# Side-chain changes in a minibinder for an Agromyces reductase-domain protein

A histidine, whose ring can both donate and accept hydrogen bonds, marks the binding site on the pyrroline-5-carboxylate reductase catalytic N-terminal domain-containing protein from Agromyces. The site also includes several charged residues and a helix bearing leucines and valines. The binder is a 66-residue protein with four helices.

Target sequence: MDVTDRPVIGIFGAGKVGTALARLLVASGYDVFITGSPRQTALELLVSVVAPGARVVTPADLVAQSDVVIVAVPFGKAGTVPWEDFGGRIVVDAMNYWPPVDGHIAAIDDDERSTSEINAARNPLANVVKSLNHLGYHEMEDDSMDAGSPLRRALAVVGDDPDARAVIARLIDDIGFDAVDGGPLANGRALEPGHPAFGRELSASELTTLLSPAAHLAA

Starting binder sequence: MSPQVKKVIALLKKIREALNAGDPAEFDRTYDQLMAALAEANDAEFDDFRRLYERLGPDGVVALAN

The two are predicted to dock like this:
Amino acid sequence: MDVTDRPVIGIFGAGKVGTALARLLVASGYDVFITGSPRQTALELLVSVVAPGARVVTPADLVAQSDVVIVAVPFGKAGTVPWEDFGGRIVVDAMNYWPPVDGHIAAIDDDERSTSEINAARNPLANVVKSLNHLGYHEMEDDSMDAGSPLRRALAVVGDDPDARAVIARLIDDIGFDAVDGGPLANGRALEPGHPAFGRELSASELTTLLSPAAHLAA
Amino acid sequence: MSPQVKKVIALLKKIREALNAGDPAEFDRTYDQLMAALAEANDAEFDDFRRLYERLGPDGVVALAN
């Protein structure tokens, strides 16, 4: 398949995160669909002002038309997303479980798996990656820089399918960041709140170091 | 036009201005106010938004705030 073709992006979640991602992706030349919880007409009005160029669709139409799905709902609403309808698509888990905000969820707290591994189990056919979650949405817009800039910041992608990681690495580069391939989905724990990479504006070398097994053992 | 519809239109203008100014704190605060105002709108007010949006588009609706 010709890798110069851009995937169509569907975003579940029209909150502050989802609309910021929509702005970045539209500015980078992606076709973007978005869906959310307000009535469709209210959502269309909101999106026309805060993310012009993104198109509001129903959840069913988003699934039908999108090659890549980004899940950007509040973590506690992850179960309302139609995971099974995504089939074998690439699914980007951009959510964060943050107990001070979400409360403690025993099913998550007691599970040994990372949050994205738990979400991936909702549809084992999907190619779930964890990405776009570990830098604040305003920082992602402020820090976006052209390729080759020496001050360019980095974003990681982890997932069990290397082809899915490569697609999202290309997206990361297109939106103005160096992509760091962090390997298997289980490594997404290092990108969760409370871990050293979370919330930090890092270079590719700094982020790679924080995702390295040697970095975790060197303490 | 009802007070609720006018409130939503004013908030749409304000959030566009915050985006254009690159003011993230103002954007976030206005976003929260706008979502609250939309949730408070009754069905008739919501139909008024739909009608205005269909006729004027987003730029036209925001212009009503002036």

All structures and effects on binding described here come from computational prediction, not from laboratory measurement. Each trial alters the current lead, meaning the best design so far.

## Trial 1: I15L

The change I15L is predicted to be harmless. Ile15, in the binder's first helix, rests against target Val50, and leucine does the same. The two side chains are equally large and nonpolar, which probably makes them interchangeable here. The starting design remains the current lead.

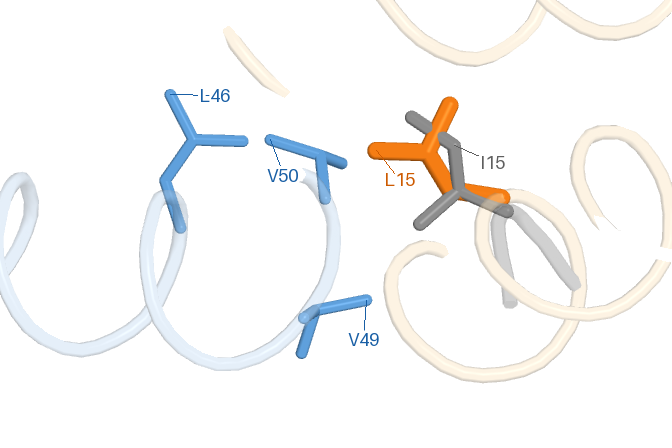
I15L, with the old side chain in gray, the new one in orange, and target Leu46, Val49 and Val50 in blue. Here and below, any dashes link polar atoms that lie close in one sampled model; only those that persist from model to model count as bonds in the text.

## Trial 2: L38R and D43W

Together, L38R and D43W are predicted to impair binding severely. In the binder's second helix, arginine keeps the contact that Leu38 makes with target Ala42. In the third, Trp43 lies against target Thr41 but cannot replace the salt bridge from Asp43 to target Arg39. Binder Phe46 also loses touch with Arg39.

Adding a positive charge and removing a negative one near a target arginine may be unfavorable, though neither change is tested alone. Both are discarded.

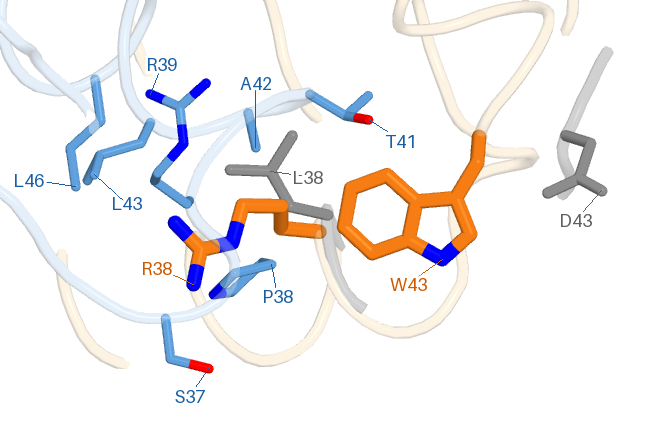
L38R and D43W beside target Arg39, Thr41 and Ala42.

## Trial 3: P58N

The predicted effect of P58N is neutral. Pro58, in the binder's fourth helix, sits against target Ser48, which asparagine only grazes. That contact appears to contribute little, and the current lead keeps its proline.

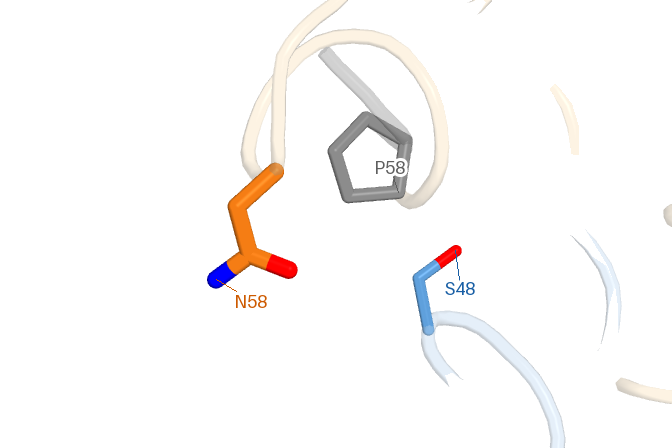
P58N beside target Ser48.

## Trial 4: F27L

With F27L, the design is predicted to bind more weakly. Phe27 extends from the binder's second helix to target Val50, whereas leucine loses that contact and merely brushes target Arg23. Leucine is also hydrophobic, so the ring's reach or flat shape is probably what is missed. Phe27 stays.

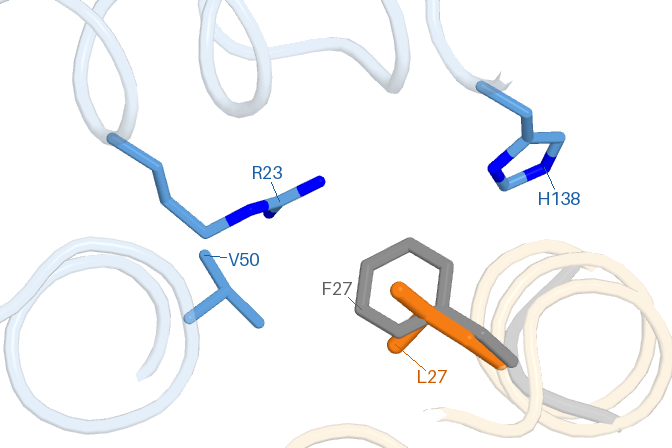
F27L with target Arg23, Val50 and His138.

## Trial 5: F27V

F27V is predicted to diminish binding. Valine is shorter still, and it gives up target Val50 without finding another lasting partner. As with leucine, a small nonpolar group seems unable to span the distance to the target. The change is dropped.

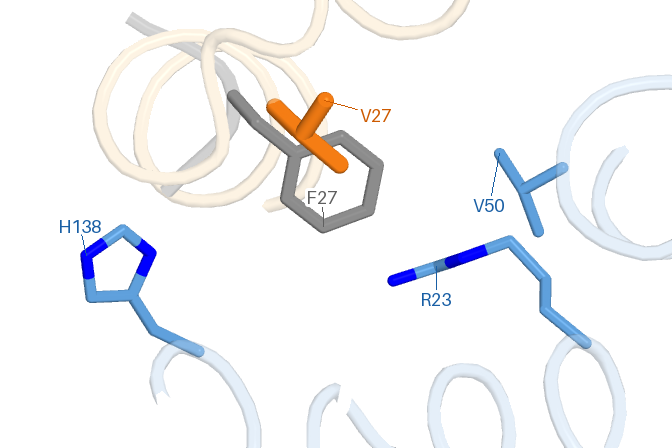
F27V with target Arg23, Val50 and His138.

## Trial 6: L12E

L12E is predicted to be very harmful. Leu12, in the binder's first helix, nestles against target Leu45 and Val49, while glutamate retains only Val49. Beyond the lost packing, a likely cost is stripping water from a carboxylate beside hydrocarbon groups that offer it no hydrogen bonds. Leu12 is retained.

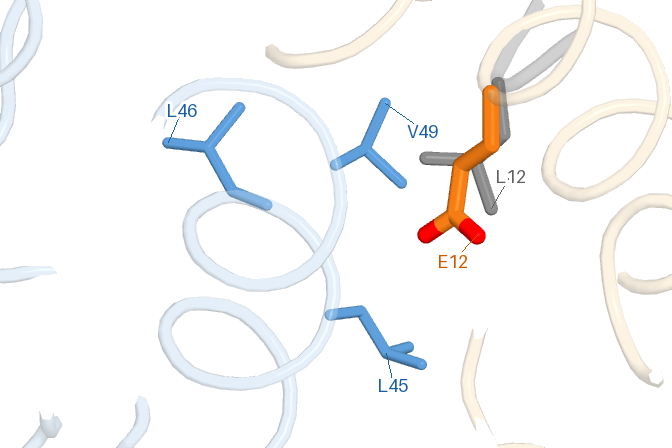
L12E near target Leu45, Leu46 and Val49.

## Trial 7: P24H

P24H is predicted to improve binding. Pro24, early in the binder's second helix, touches target His138 but has no polar side-chain atoms. Histidine lies against both His138 and Asp142 of the target and forms hydrogen bonds with them. Elsewhere, the backbone of binder Ala41 gains a hydrogen bond to target Arg39.

A polar side chain plausibly suits this polar patch better. The design carrying His24 becomes the current lead.

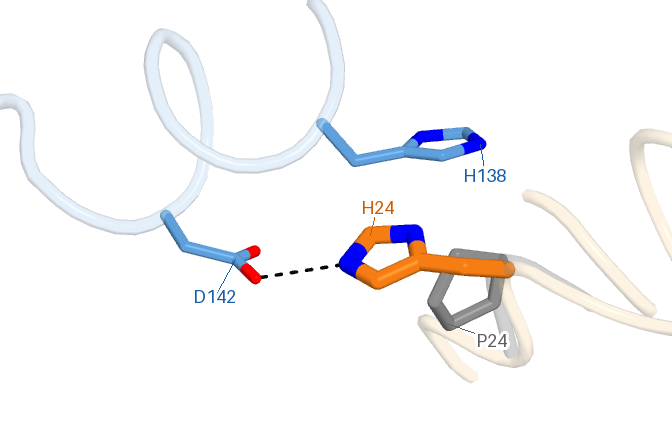
P24H beside target His138 and Asp142.

## Trial 8: F27Y and F46Y

The pair F27Y and F46Y is predicted to boost binding. Binder Tyr27 preserves the ring's contact with target Val50 and adds a hydrogen bond to target Arg23. Tyr46, in the binder's third helix, meets target Arg39 and Ala42 just as phenylalanine does. The backbone bond from binder Ala41 to Arg39 disappears.

Tyrosine at position 27 offers the reach that leucine and valine lack, plus a polar tip. That is an attractive explanation, but the trial cannot divide the credit between the changes. Both enter the current lead.

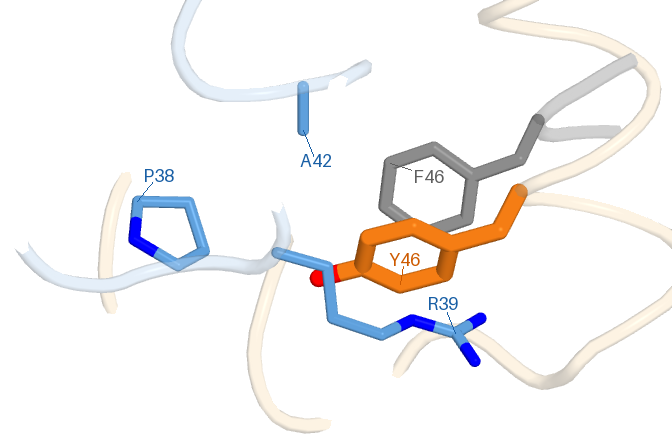
F46Y with target Pro38, Arg39 and Ala42.

## Trial 9: Y31F

Y31F is predicted to leave binding about the same. Tyr31, in the binder's second helix, lies against target Gly15, Lys16 and Leu46 and hydrogen-bonds to the backbone of target Ala14. Phenylalanine keeps the packing and loses the bond, suggesting that the ring does most of the work. An interface hydrogen bond often only repays the loss of one to water. The current lead keeps Tyr31.

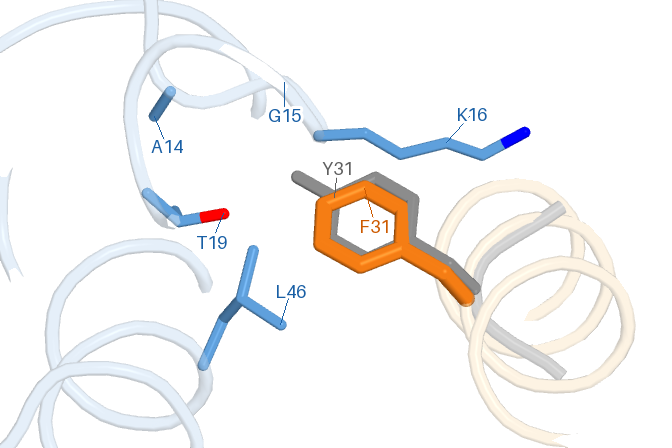
Y31F among target Ala14, Gly15, Lys16 and Leu46.

## Trial 10: I15L and N42T

Combining I15L with N42T has a neutral predicted effect. Leucine at binder position 15 again maintains contact with target Val50. Position 42 lies in a binder loop, where neither asparagine nor threonine engages the target consistently. Neither change is carried forward.

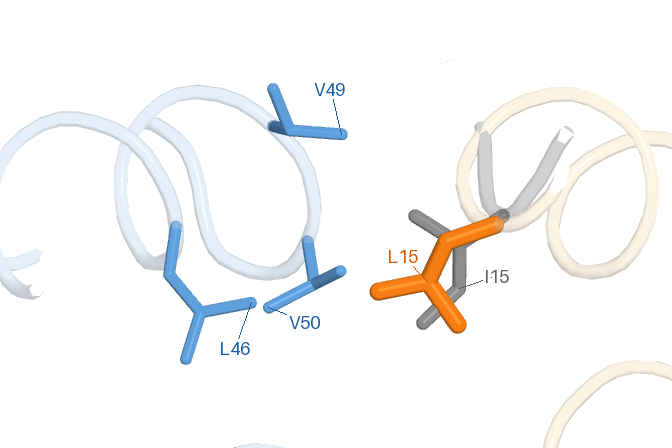
I15L near target Leu46, Val49 and Val50.

## Trial 11: L19V

The L19V variant is predicted to bind far more weakly. Leu19, in the binder's first helix, touches target Arg23 and Val50, and valine holds on to neither. Binder Met35 also loses target Pro38.

New hydrogen bonds, from binder Tyr27 to target Thr19 and from the binder's Ala41 backbone to target Arg39, do not make up the difference. Valine is probably too short, and its branching near the backbone is also less favorable in a helix. Leu19 stays.

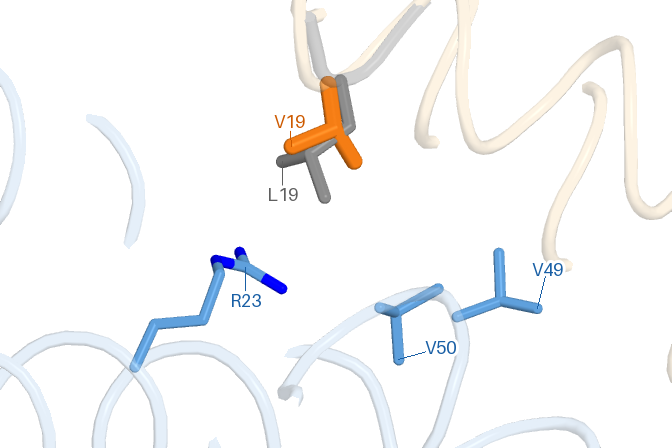
L19V with target Arg23, Val49 and Val50.

## Trial 12: I15T and H24S

I15T and H24S together are predicted to be harmless. Binder Thr15 only skims target Val50, while Ser24 keeps a hydrogen bond to target His138 but loses Asp142. Other contacts shift: binder Tyr31 takes over from Tyr27 against Val50, binder Tyr46 gains target Pro38, and binder Leu38 leaves target Ala42.

Unless the changes offset each other, the Asp142 contact is dispensable. The advantage over proline may lie in the bond to His138, which serine and histidine share. The current lead is unchanged.

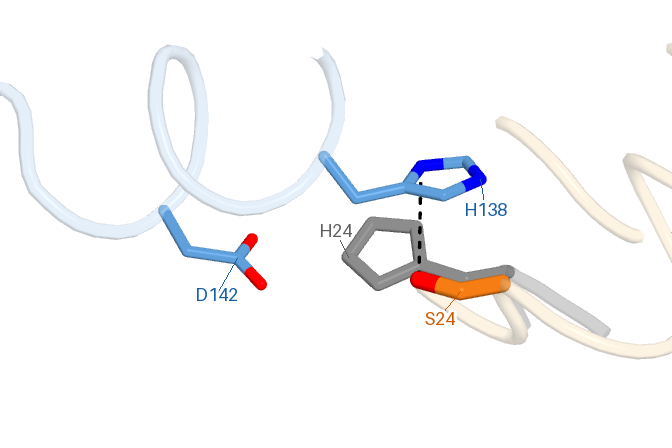
H24S beside target His138 and Asp142.

## Trial 13: F49L

The predicted effect of F49L is positive. Phe49, in the binder's third helix, has no stable contact with the target, but the smaller leucine settles against target Leu45. Binder Arg16 and Tyr46 gain hydrogen bonds to the backbones of target Val49 and Thr41, respectively, and binder Val61 replaces Tyr53 against target Ser48. In exchange, binder Asp43 loses its salt bridge to target Arg39, and Tyr46 leaves target Ala42.

Leucine may let the binder seat more snugly along the target helix, which would explain such widespread adjustments. F49L joins the current lead.

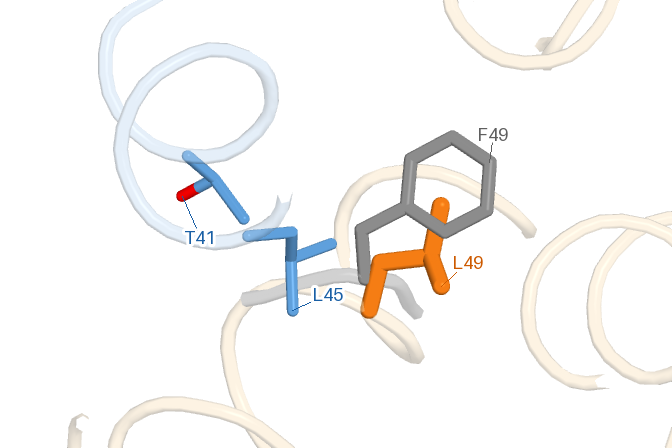
F49L near target Thr41 and Leu45.

## Trial 14: Y31F

Made alongside Leu49, Y31F is again predicted to have little effect on binding. The hydrogen bond to the backbone of target Ala14 goes, while the ring stays against target Gly15, Lys16 and Leu46. The hydroxyl thus appears optional in both settings. The change is not adopted.

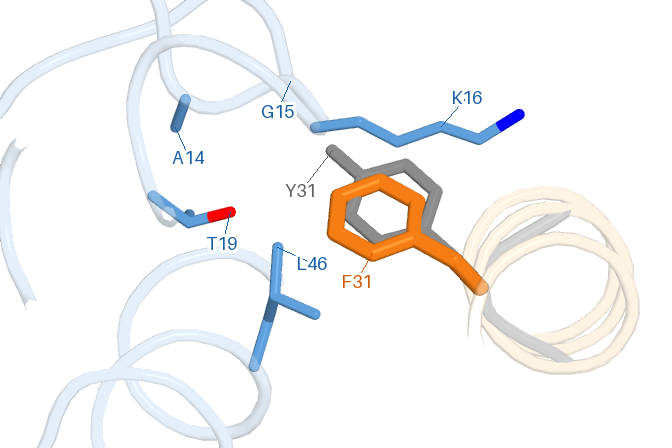
Y31F with target Ala14, Gly15, Lys16 and Leu46.

## Trial 15: R50A

R50A is predicted to impair binding. Both arginine and alanine, in the binder's third helix, touch target Thr41, so that contact alone does not explain the result. However, the bonds from binder Arg16 and Tyr46 to the target backbone vanish, and Tyr46 moves from target Thr41 back to Ala42. The salt bridge from binder Asp43 to target Arg39 returns, and binder Leu38 gains target Pro38.

This partly reverses the rearrangement seen with F49L, so the long arginine may help to support it. Arg50 is kept.

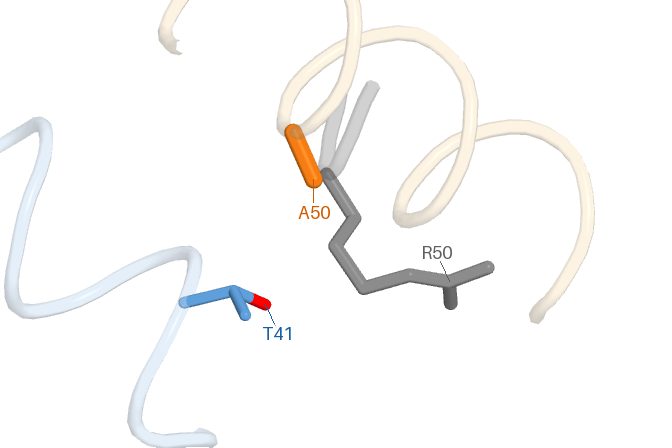
R50A beside target Thr41.

## Trial 16: L38F

With L38F, the design is predicted to bind about as tightly as before. Phenylalanine keeps the contact that binder Leu38 makes with target Ala42 and also reaches target Leu45. There seems to be room for a larger nonpolar group, but no reward for it. Leu38 remains.

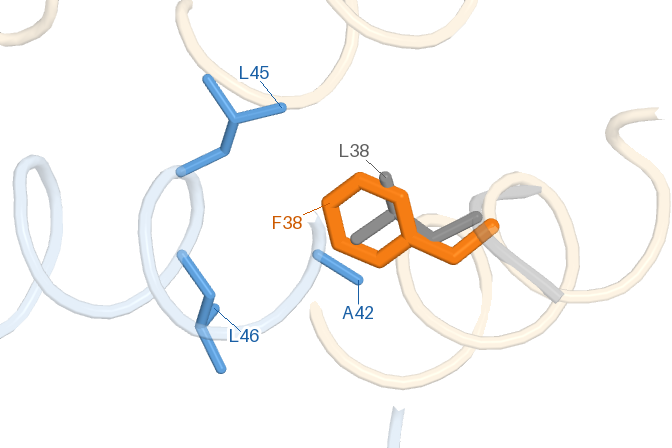
L38F with target Ala42, Leu45 and Leu46.

## Trial 17: L19F and L49F

The predicted effect of L19F with L49F is strongly negative. Binder Phe19 keeps target Arg23 but loses Val50, and restoring Phe49 removes that position's contact with target Leu45. Binder Arg16 loses its bond to the target's Val49 backbone, while binder Tyr27 and Met35 part from target Val50 and Leu46, respectively. New contacts from binder Tyr31, Leu34 and Tyr46 do not compensate.

Undoing F49L probably accounts for some of the loss. The rest may reflect a poor fit at position 19, where phenylalanine, like valine, misses Val50. Both changes are discarded.

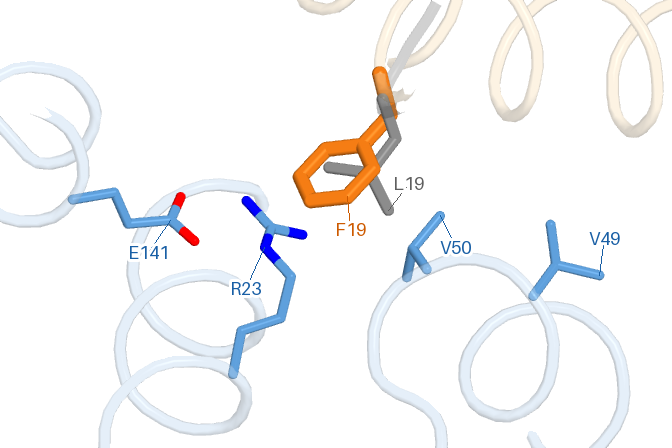
L19F with target Arg23, Val49, Val50 and Glu141.

## The design with P24H, F27Y, F46Y and F49L

The best design of the series carries these four changes and is predicted to bind much more tightly than the start, with a confidently modelled interface.

Final binder sequence: MSPQVKKVIALLKKIREALNAGDHAEYDRTYDQLMAALAEANDAEYDDLRRLYERLGPDGVVALAN

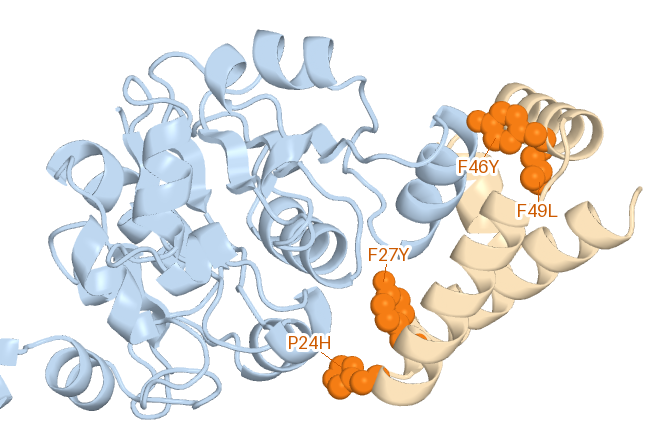
The final complex, with the target in pale blue, the binder in pale orange, and side chains that differ from the start as orange spheres.

## What this target wants from a binder

The predictions favor well-fitted nonpolar side chains against target Leu45, Val49 and Val50, with leucine preferred at binder positions 12, 19 and 49. Position 27 is best served by an aromatic ring, and tyrosines at 27 and 46 are favored as a pair. At position 24, the preference is for a side chain that can hydrogen-bond to target His138, and at position 50 for arginine over alanine.

Binder Asp28 hydrogen-bonds to target Tyr137 and His138, and binder Asp32 pairs with target Lys16, although no trial tests their importance. Position 31 accepts tyrosine or phenylalanine, and positions 15, 38, 42 and 58 tolerate some variation.

The predictions argue against glutamate at binder position 12, shorter side chains at 19 or 27, and the combinations of Arg38 with Trp43 and Phe19 with Phe49. Overall, they favor keeping the target's hydrophobic helix covered with side chains of suitable length and shape, while offering polar partners to the residues around it.